The target is an HPt domain-containing protein from Paraperlucidibaca.

Target sequence: MSNEIDLENDEEWLALVAGFRTHFWQTRVPELLTAWAEARELPQASWPADLKRSIHGIAGSAGLIGYDSLGSEARKVDRMWDVSTLSSEELMQGIEHLVECIVKVAGEQD

Starting binder sequence: QSLFEEKLKRLYKELKKAGASPEEIMEAAMELYIEEEAEEEAEEAGLSPEERAKRARARLQSSFYSVFFDNQ

Modelled complex:
Amino acid sequence: MSNEIDLENDEEWLALVAGFRTHFWQTRVPELLTAWAEARELPQASWPADLKRSIHGIAGSAGLIGYDSLGSEARKVDRMWDVSTLSSEELMQGIEHLVECIVKVAGEQD
Amino acid sequence: QSLFEEKLKRLYKELKKAGASPEEIMEAAMELYIEEEAEEEAEEAGLSPEERAKRARARLQSSFYSVFFDNQ
């Protein structure tokens, strides 16, 4: 099947992606960091739905804006949460790792 | 690629074929994003679809529009 449009070289597509990338760093990441800072001081039963949603949103959008590895890490945490039944420590460690990955990507971009 | 990314690429290509303006493409992309965000929230929270969509739209508008349309 031939490639009809090379999106990586389409100026309007790149501008759209840049808008999503800006939203990612200005909104999605701060929402996750804020939700996690609050949630980590609470029992898991008291964690806000916003935390899971933030992780799920990052898992769904990071690949679009060029952060495939970050998206993969977020998907791992998202799936861990969906099947996790007992250990909040394991989920907390997964979220901490994801946050570390986000910080690393932010530093590499600069 | 995520399901949102696949839907967005398809939407973009269809609108370009139809001759849509950049503004029309941007609005369509925003609506797709808001719908996907609301679907994600419905799986995870007890909020109504309307409230979830309102929250998603507010977040997107505060960031996304400033990148695309803040050229003054």

All structures and binding effects described here were computed, not measured.

## Design 1: Glu40 and Glu41

Swapping Glu40 to Ala and Glu41 to Ile in the binder's second helix was predicted to be helpful. Ala40 kept the contact with target His56 and added Arg53, while Ile41 still lay against Arg53 but could not form glutamate's salt bridge. Binder Ser63 also gained a hydrogen bond to target His23. Neither swap could be credited alone, and both entered the template, the best design so far.

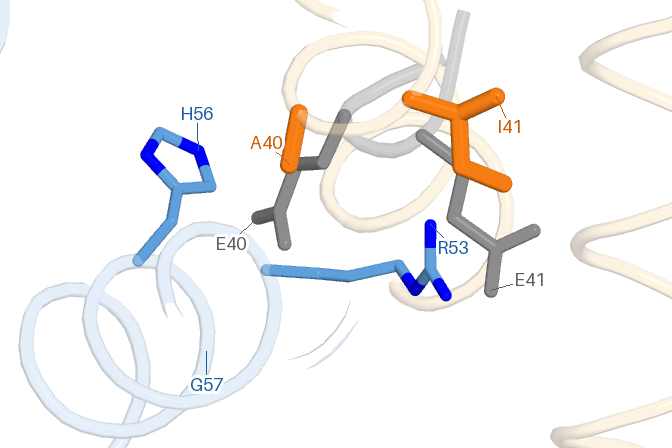
Glu40 to Ala and Glu41 to Ile, with old side chains gray, new ones orange, and target Arg53, His56 and Gly57 blue. These views use one predicted model apiece and draw its polar contacts as dashes; the discussion ignores those that don't recur across predictions.

## Design 2: Arg59 and Val67

With Arg59 to Phe and Val67 to His in the third helix, the modelled interface deteriorated. Phe59 removed a positive charge near target Arg53 and reached His23. However, Val67 had rested against target Gly19, Thr22 and His23, whereas the larger, more polar histidine only grazed Thr22. The template was unchanged.

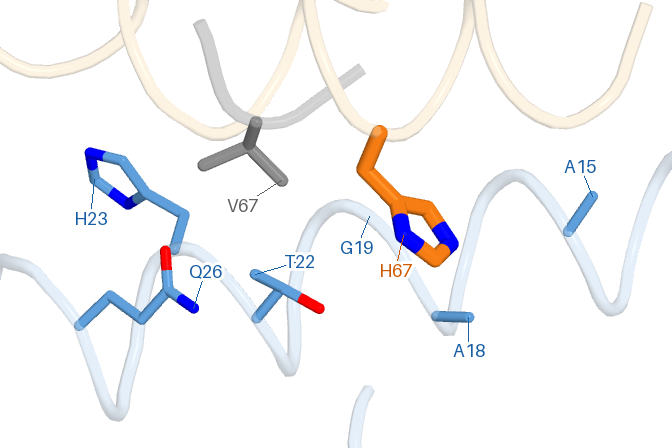
Val67 to His beside target Gly19, Thr22 and His23.

## Design 3: Phe4 and Tyr33

Phe4 to Asn in the first helix and Tyr33 to Lys in the second were predicted to be very harmful, and were dropped. Both rings had touched target Phe20, and Tyr33 had hydrogen-bonded to His23 and Arg28. The binder could no longer be placed reliably, perhaps because polar replacements suited Phe20 poorly and lysine faced the positive Arg28.

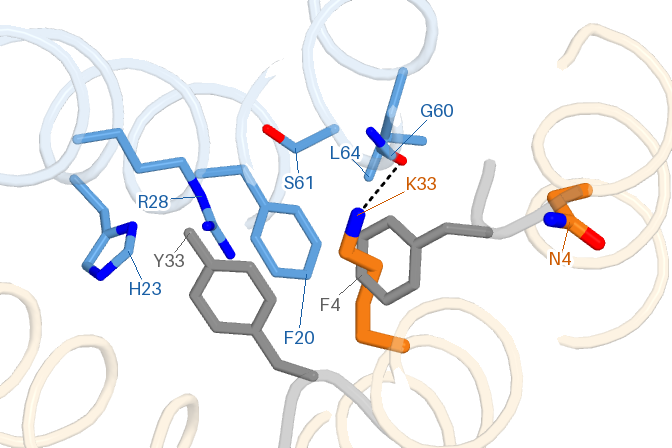
Phe4 to Asn and Tyr33 to Lys with target Phe20, His23 and Arg28.

## Design 4: Glu43 and Phe68

Glu43 to Ala and Phe68 to Lys made the design less likely to bind, by the model. Ala43, in the second helix, removed a negative charge near target Asp82. In the third, lysine lost the ring's contacts with target Leu16 and Gly19, a nonpolar fit that may have mattered more. Neither swap was kept.

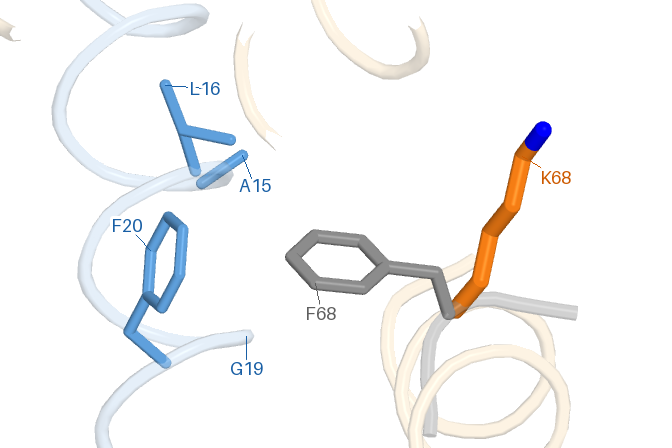
Phe68 to Lys near target Leu16, Gly19 and Phe20.

## Design 5: Glu5 and Leu8

After Glu5 to Lys and Leu8 to His in the first helix, the modelled interface deteriorated sharply. Glu5 had touched target Leu64, and Leu8 had nestled among Trp13, Leu16, Phe20 and Leu64. No trustworthy binding arrangement emerged, plausibly because histidine was too polar for that greasy patch. The template stood.

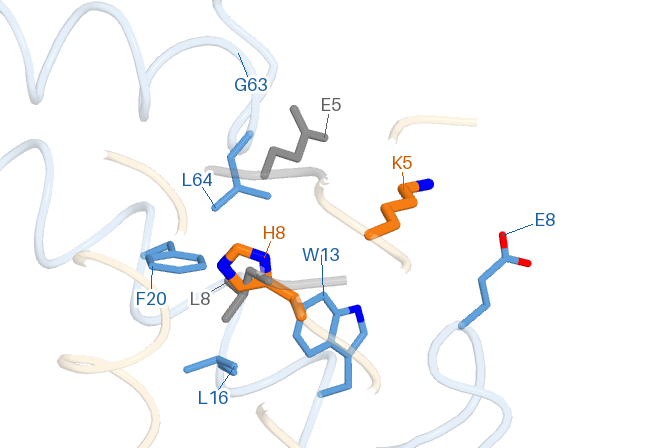
Glu5 to Lys and Leu8 to His among target Trp13, Leu16, Phe20 and Leu64.

## Design 6: Glu36

Glu36 to Asp, in the second helix, was predicted to be helpful and joined the template. The swap shortened the side chain while keeping its charge. Neither residue touched the target consistently, so the contacts did not explain the gain.

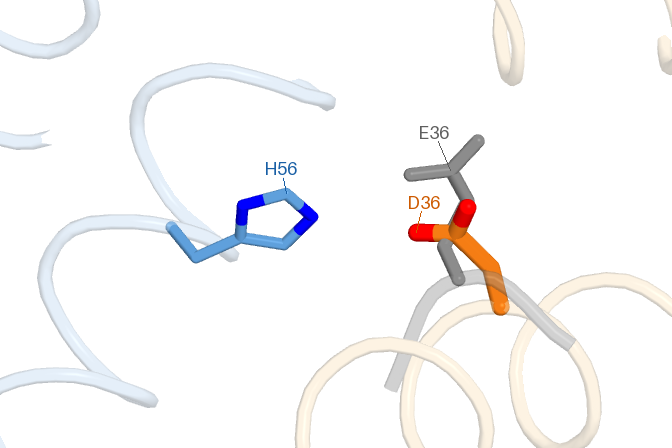
Glu36 to Asp near target His56.

## Design 7: Met26 and Met30

The modelled interface improved with Met26 to Tyr and Met30 to Phe, and both second-helix swaps were kept. Neither methionine had engaged the target steadily, nor did Phe30, but Tyr26 reached target Leu16. Binder Glu5 also gained a hydrogen bond to the target backbone at Leu64. Covering the nonpolar Leu16 may have helped, though the swaps were not tested separately.

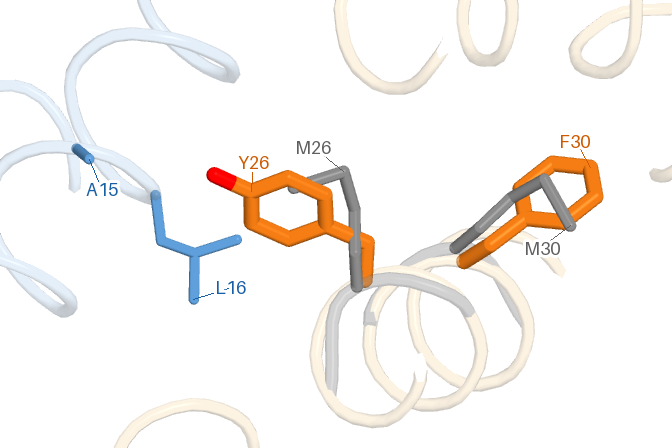
Met26 to Tyr and Met30 to Phe with target Ala15 and Leu16.

## Design 8: Ala56

Ala56 to Leu, in the third helix, was predicted to be very harmful and was discarded. Alanine had made no lasting target contact. Leucine reached Arg53, but binder Arg59 lost its contact with that residue, and binder Ser63 left target Thr27. The extra bulk may have disturbed how this helix sat.

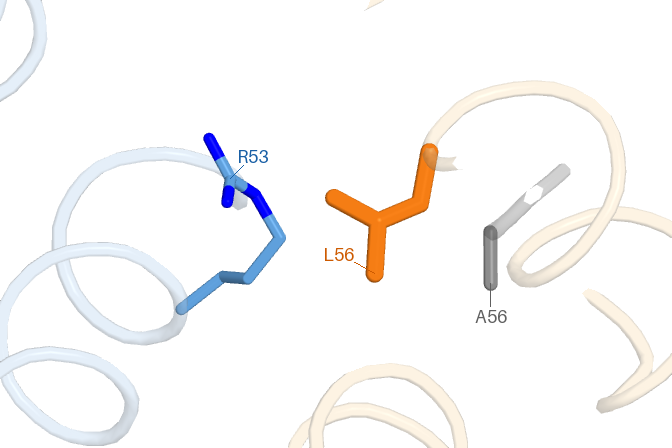
Ala56 to Leu beside target Arg53.

## Design 9: Ile41 and Val67

With Ile41 to Glu and Val67 to Ala, the design was more likely to bind, by the model, and became the template. The restored Glu41, like isoleucine, only brushed target Arg53. Ala67 kept target Thr22 and His23 while giving up Gly19, and binder Ala29 gained contact with target Leu16. A smaller residue at 67 may have allowed closer seating, although neither swap was isolated.

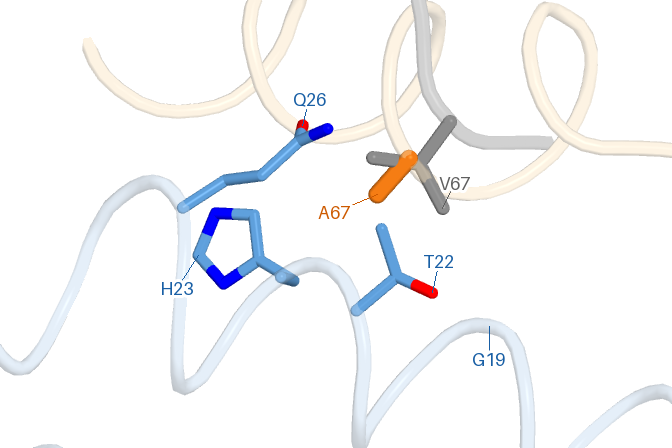
Val67 to Ala facing target Gly19, Thr22 and His23.

## Design 10: Leu8 and Tyr33

Leu8 to Phe with Tyr33 to Leu made the modelled interface deteriorate greatly, and the pair was dropped. Phe8 touched the same target residues as leucine, though its ring may have crowded them. Leu33 held on to target Phe20 but lost the hydrogen bonds to His23 and Arg28. Either swap could have been responsible.

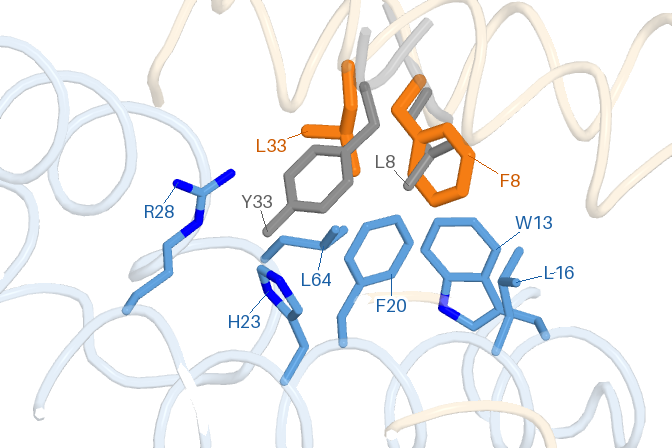
Leu8 to Phe and Tyr33 to Leu with target Trp13, Phe20, His23 and Arg28.

## Design 11: Glu44 and Ala67

Glu44 to Ala and Ala67 to Tyr were together predicted to be harmful. Ala44, in the second helix, preserved the contacts with target Ala49 and Lys52. Tyr67 met target Gly19 instead of Thr22 and His23, suggesting that a ring did not fit where the methyl group had. The template stayed as it was.

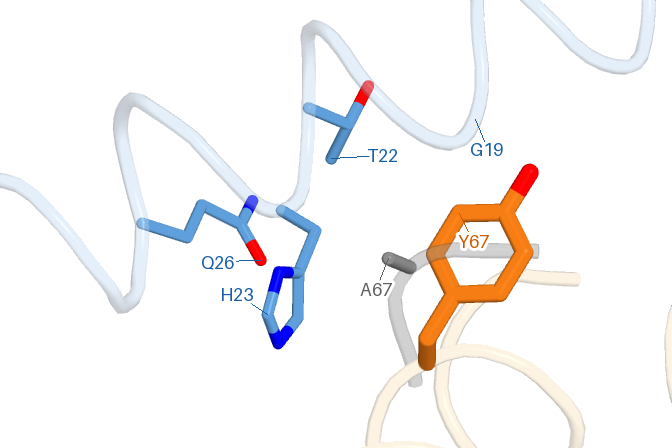
Ala67 to Tyr near target Gly19, Thr22 and His23.

## Design 12: Ala67

Ala67 to Gly alone left the design less likely to bind, by the model, so alanine stayed. Glycine lost target His23 and scarcely reached Thr22. The methyl group probably supplied useful contact, and glycine also tends to destabilize helices.

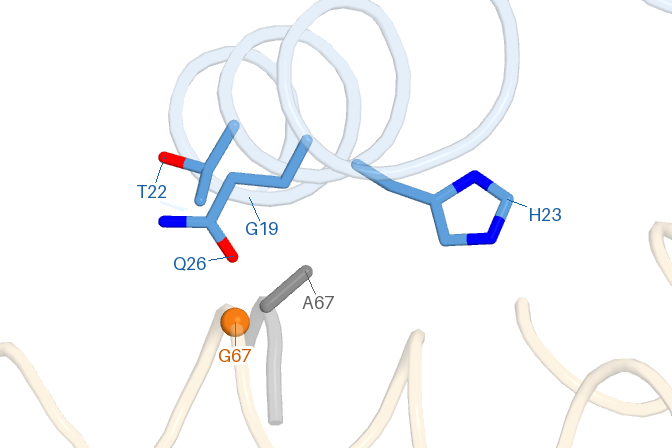
Ala67 to Gly opposite target Thr22 and His23.

## Design 13: Tyr33 and Ala40

Tyr33 to Met and Ala40 to Glu were predicted to be harmless, but brought no gain and were not kept. Met33 retained target Phe20 without tyrosine's hydrogen bonds to His23 and Arg28. Glu40 added a salt bridge to target Lys52, albeit near the negative Asp78, and binder Asp36 hydrogen-bonded to target His56. Gains and losses may have cancelled.

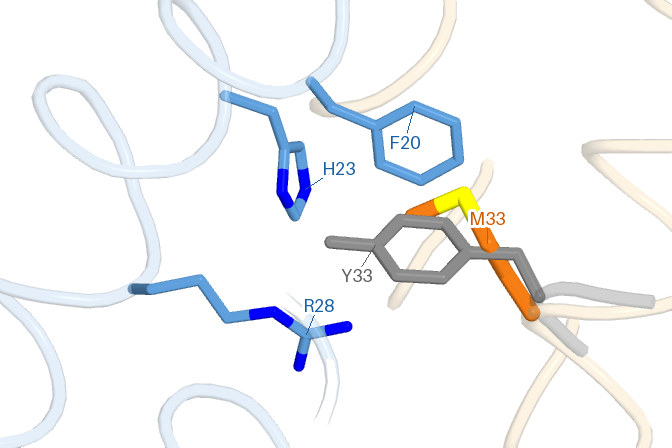
Tyr33 to Met beside target Phe20, His23 and Arg28.

## Design 14: Asn71

Asn71 to Gln, in the binder's tail, left the modelled interface about as good as before, and the template stood. Asparagine had skimmed target Thr22 and Gln26, and glutamine skimmed only Thr22. A similar amide at the fringe probably had little to alter.

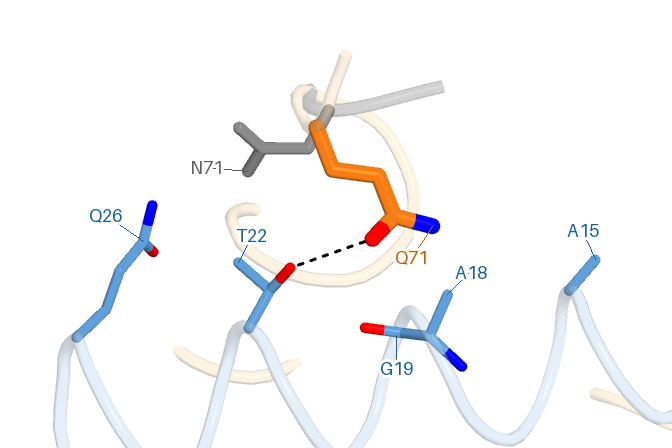
Asn71 to Gln near target Thr22 and Gln26.

## Design 15: Leu8 and Asp36

Leu8 to Met and Asp36 to Glu were predicted to be harmful and were set aside. Met8 lost target Leu16, while Glu36 made only glancing contact with His56 and Gly60. Flexible methionine may have filled the patch less well, but the second swap also undid an earlier gain.

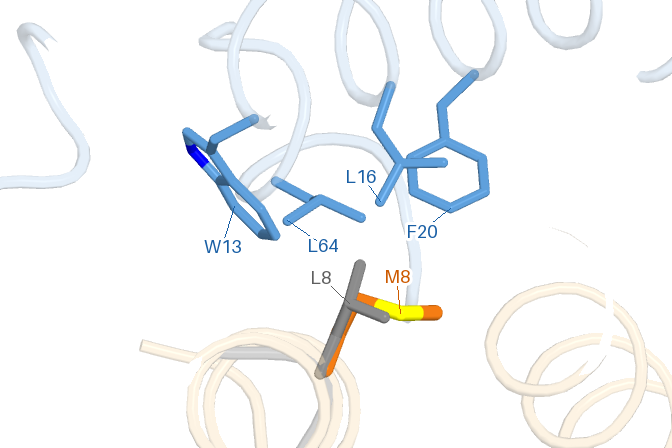
Leu8 to Met among target Trp13, Leu16, Phe20 and Leu64.

## Design 16: Ser2 and Phe68

On swapping Ser2 to Thr and Phe68 to Thr, the modelled interface deteriorated, so neither was retained. Thr2, in the opening loop, lost serine's hydrogen bond to the backbone of target Gly60. Thr68 kept target Gly19 but lacked the ring's reach to Leu16 and Phe20. Either loss could have mattered.

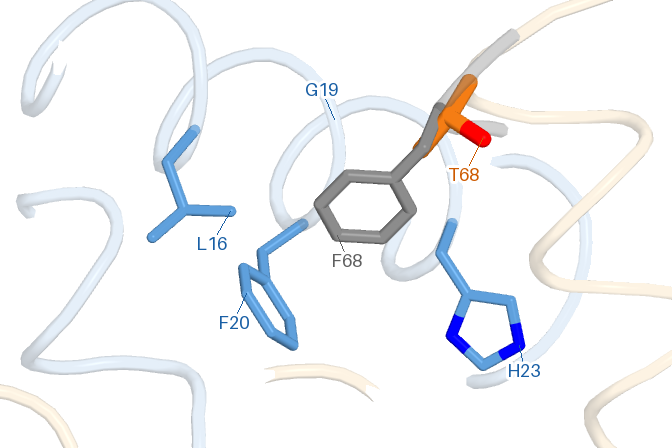
Phe68 to Thr facing target Leu16, Gly19 and Phe20.

## Design 17: Glu5 and Asp36

Glu5 to Ile and Asp36 to Tyr were predicted to be harmless but no better, leaving the template in place. Ile5 touched target Gly63 and Leu64 but lost the hydrogen bond to the Leu64 backbone. Where aspartate had grazed target His56, Tyr36 lay against and hydrogen-bonded to His56 and Gly60. Binder Tyr33 meanwhile lost target His23, perhaps helping to offset those gains.

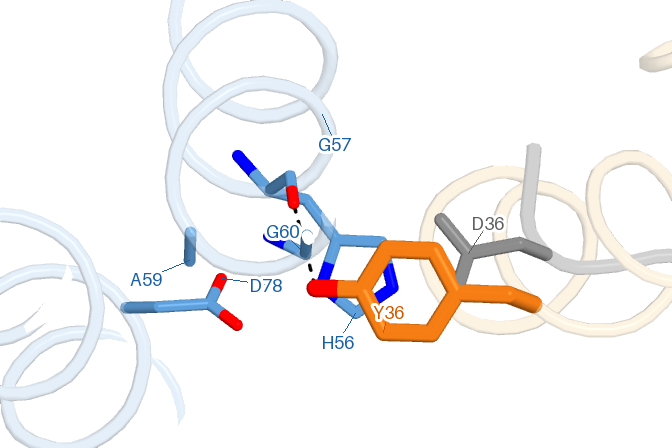
Asp36 to Tyr beside target His56 and Gly60.

## What the target wants

The best overall was design 9, far more likely to bind than the starting binder, by the model, and with a confidently predicted interface. It carried Met26 to Tyr, Met30 to Phe, Glu36 to Asp, Glu40 to Ala and Val67 to Ala.

Final binder sequence: QSLFEEKLKRLYKELKKAGASPEEIYEAAFELYIEDEAEAEAEEAGLSPEERAKRARARLQSSFYSAFFDNQ

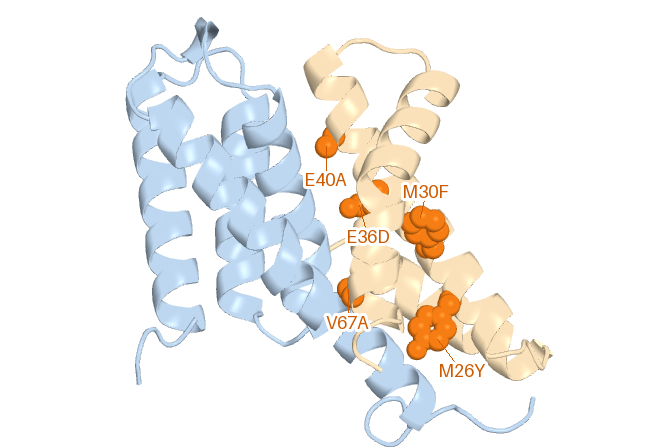
The final complex, with the target pale blue, the binder pale orange and side chains that differ from the start as orange spheres.

The predictions favored nonpolar cover for target Trp13, Leu16, Phe20 and Leu64, supplied by binder Phe4, Leu8, Tyr26, Tyr33 and Phe68, along with the untested Tyr12, Ala29 and Phe64. Around this core, binder Ser2 and Glu5 hydrogen-bonded to the target backbone. Tyr33 bonded to target His23 and Arg28, although methionine was tolerated there alongside Glu40.

They also favored alanine at binder positions 56 and 67, and aspartate over glutamate at 36. They argued against leucine at 56 and glycine at 67. With less certainty, because those swaps came in pairs, they also argued against replacing Leu8, placing a ring at 67, or putting small polar or charged side chains on the hydrophobic core.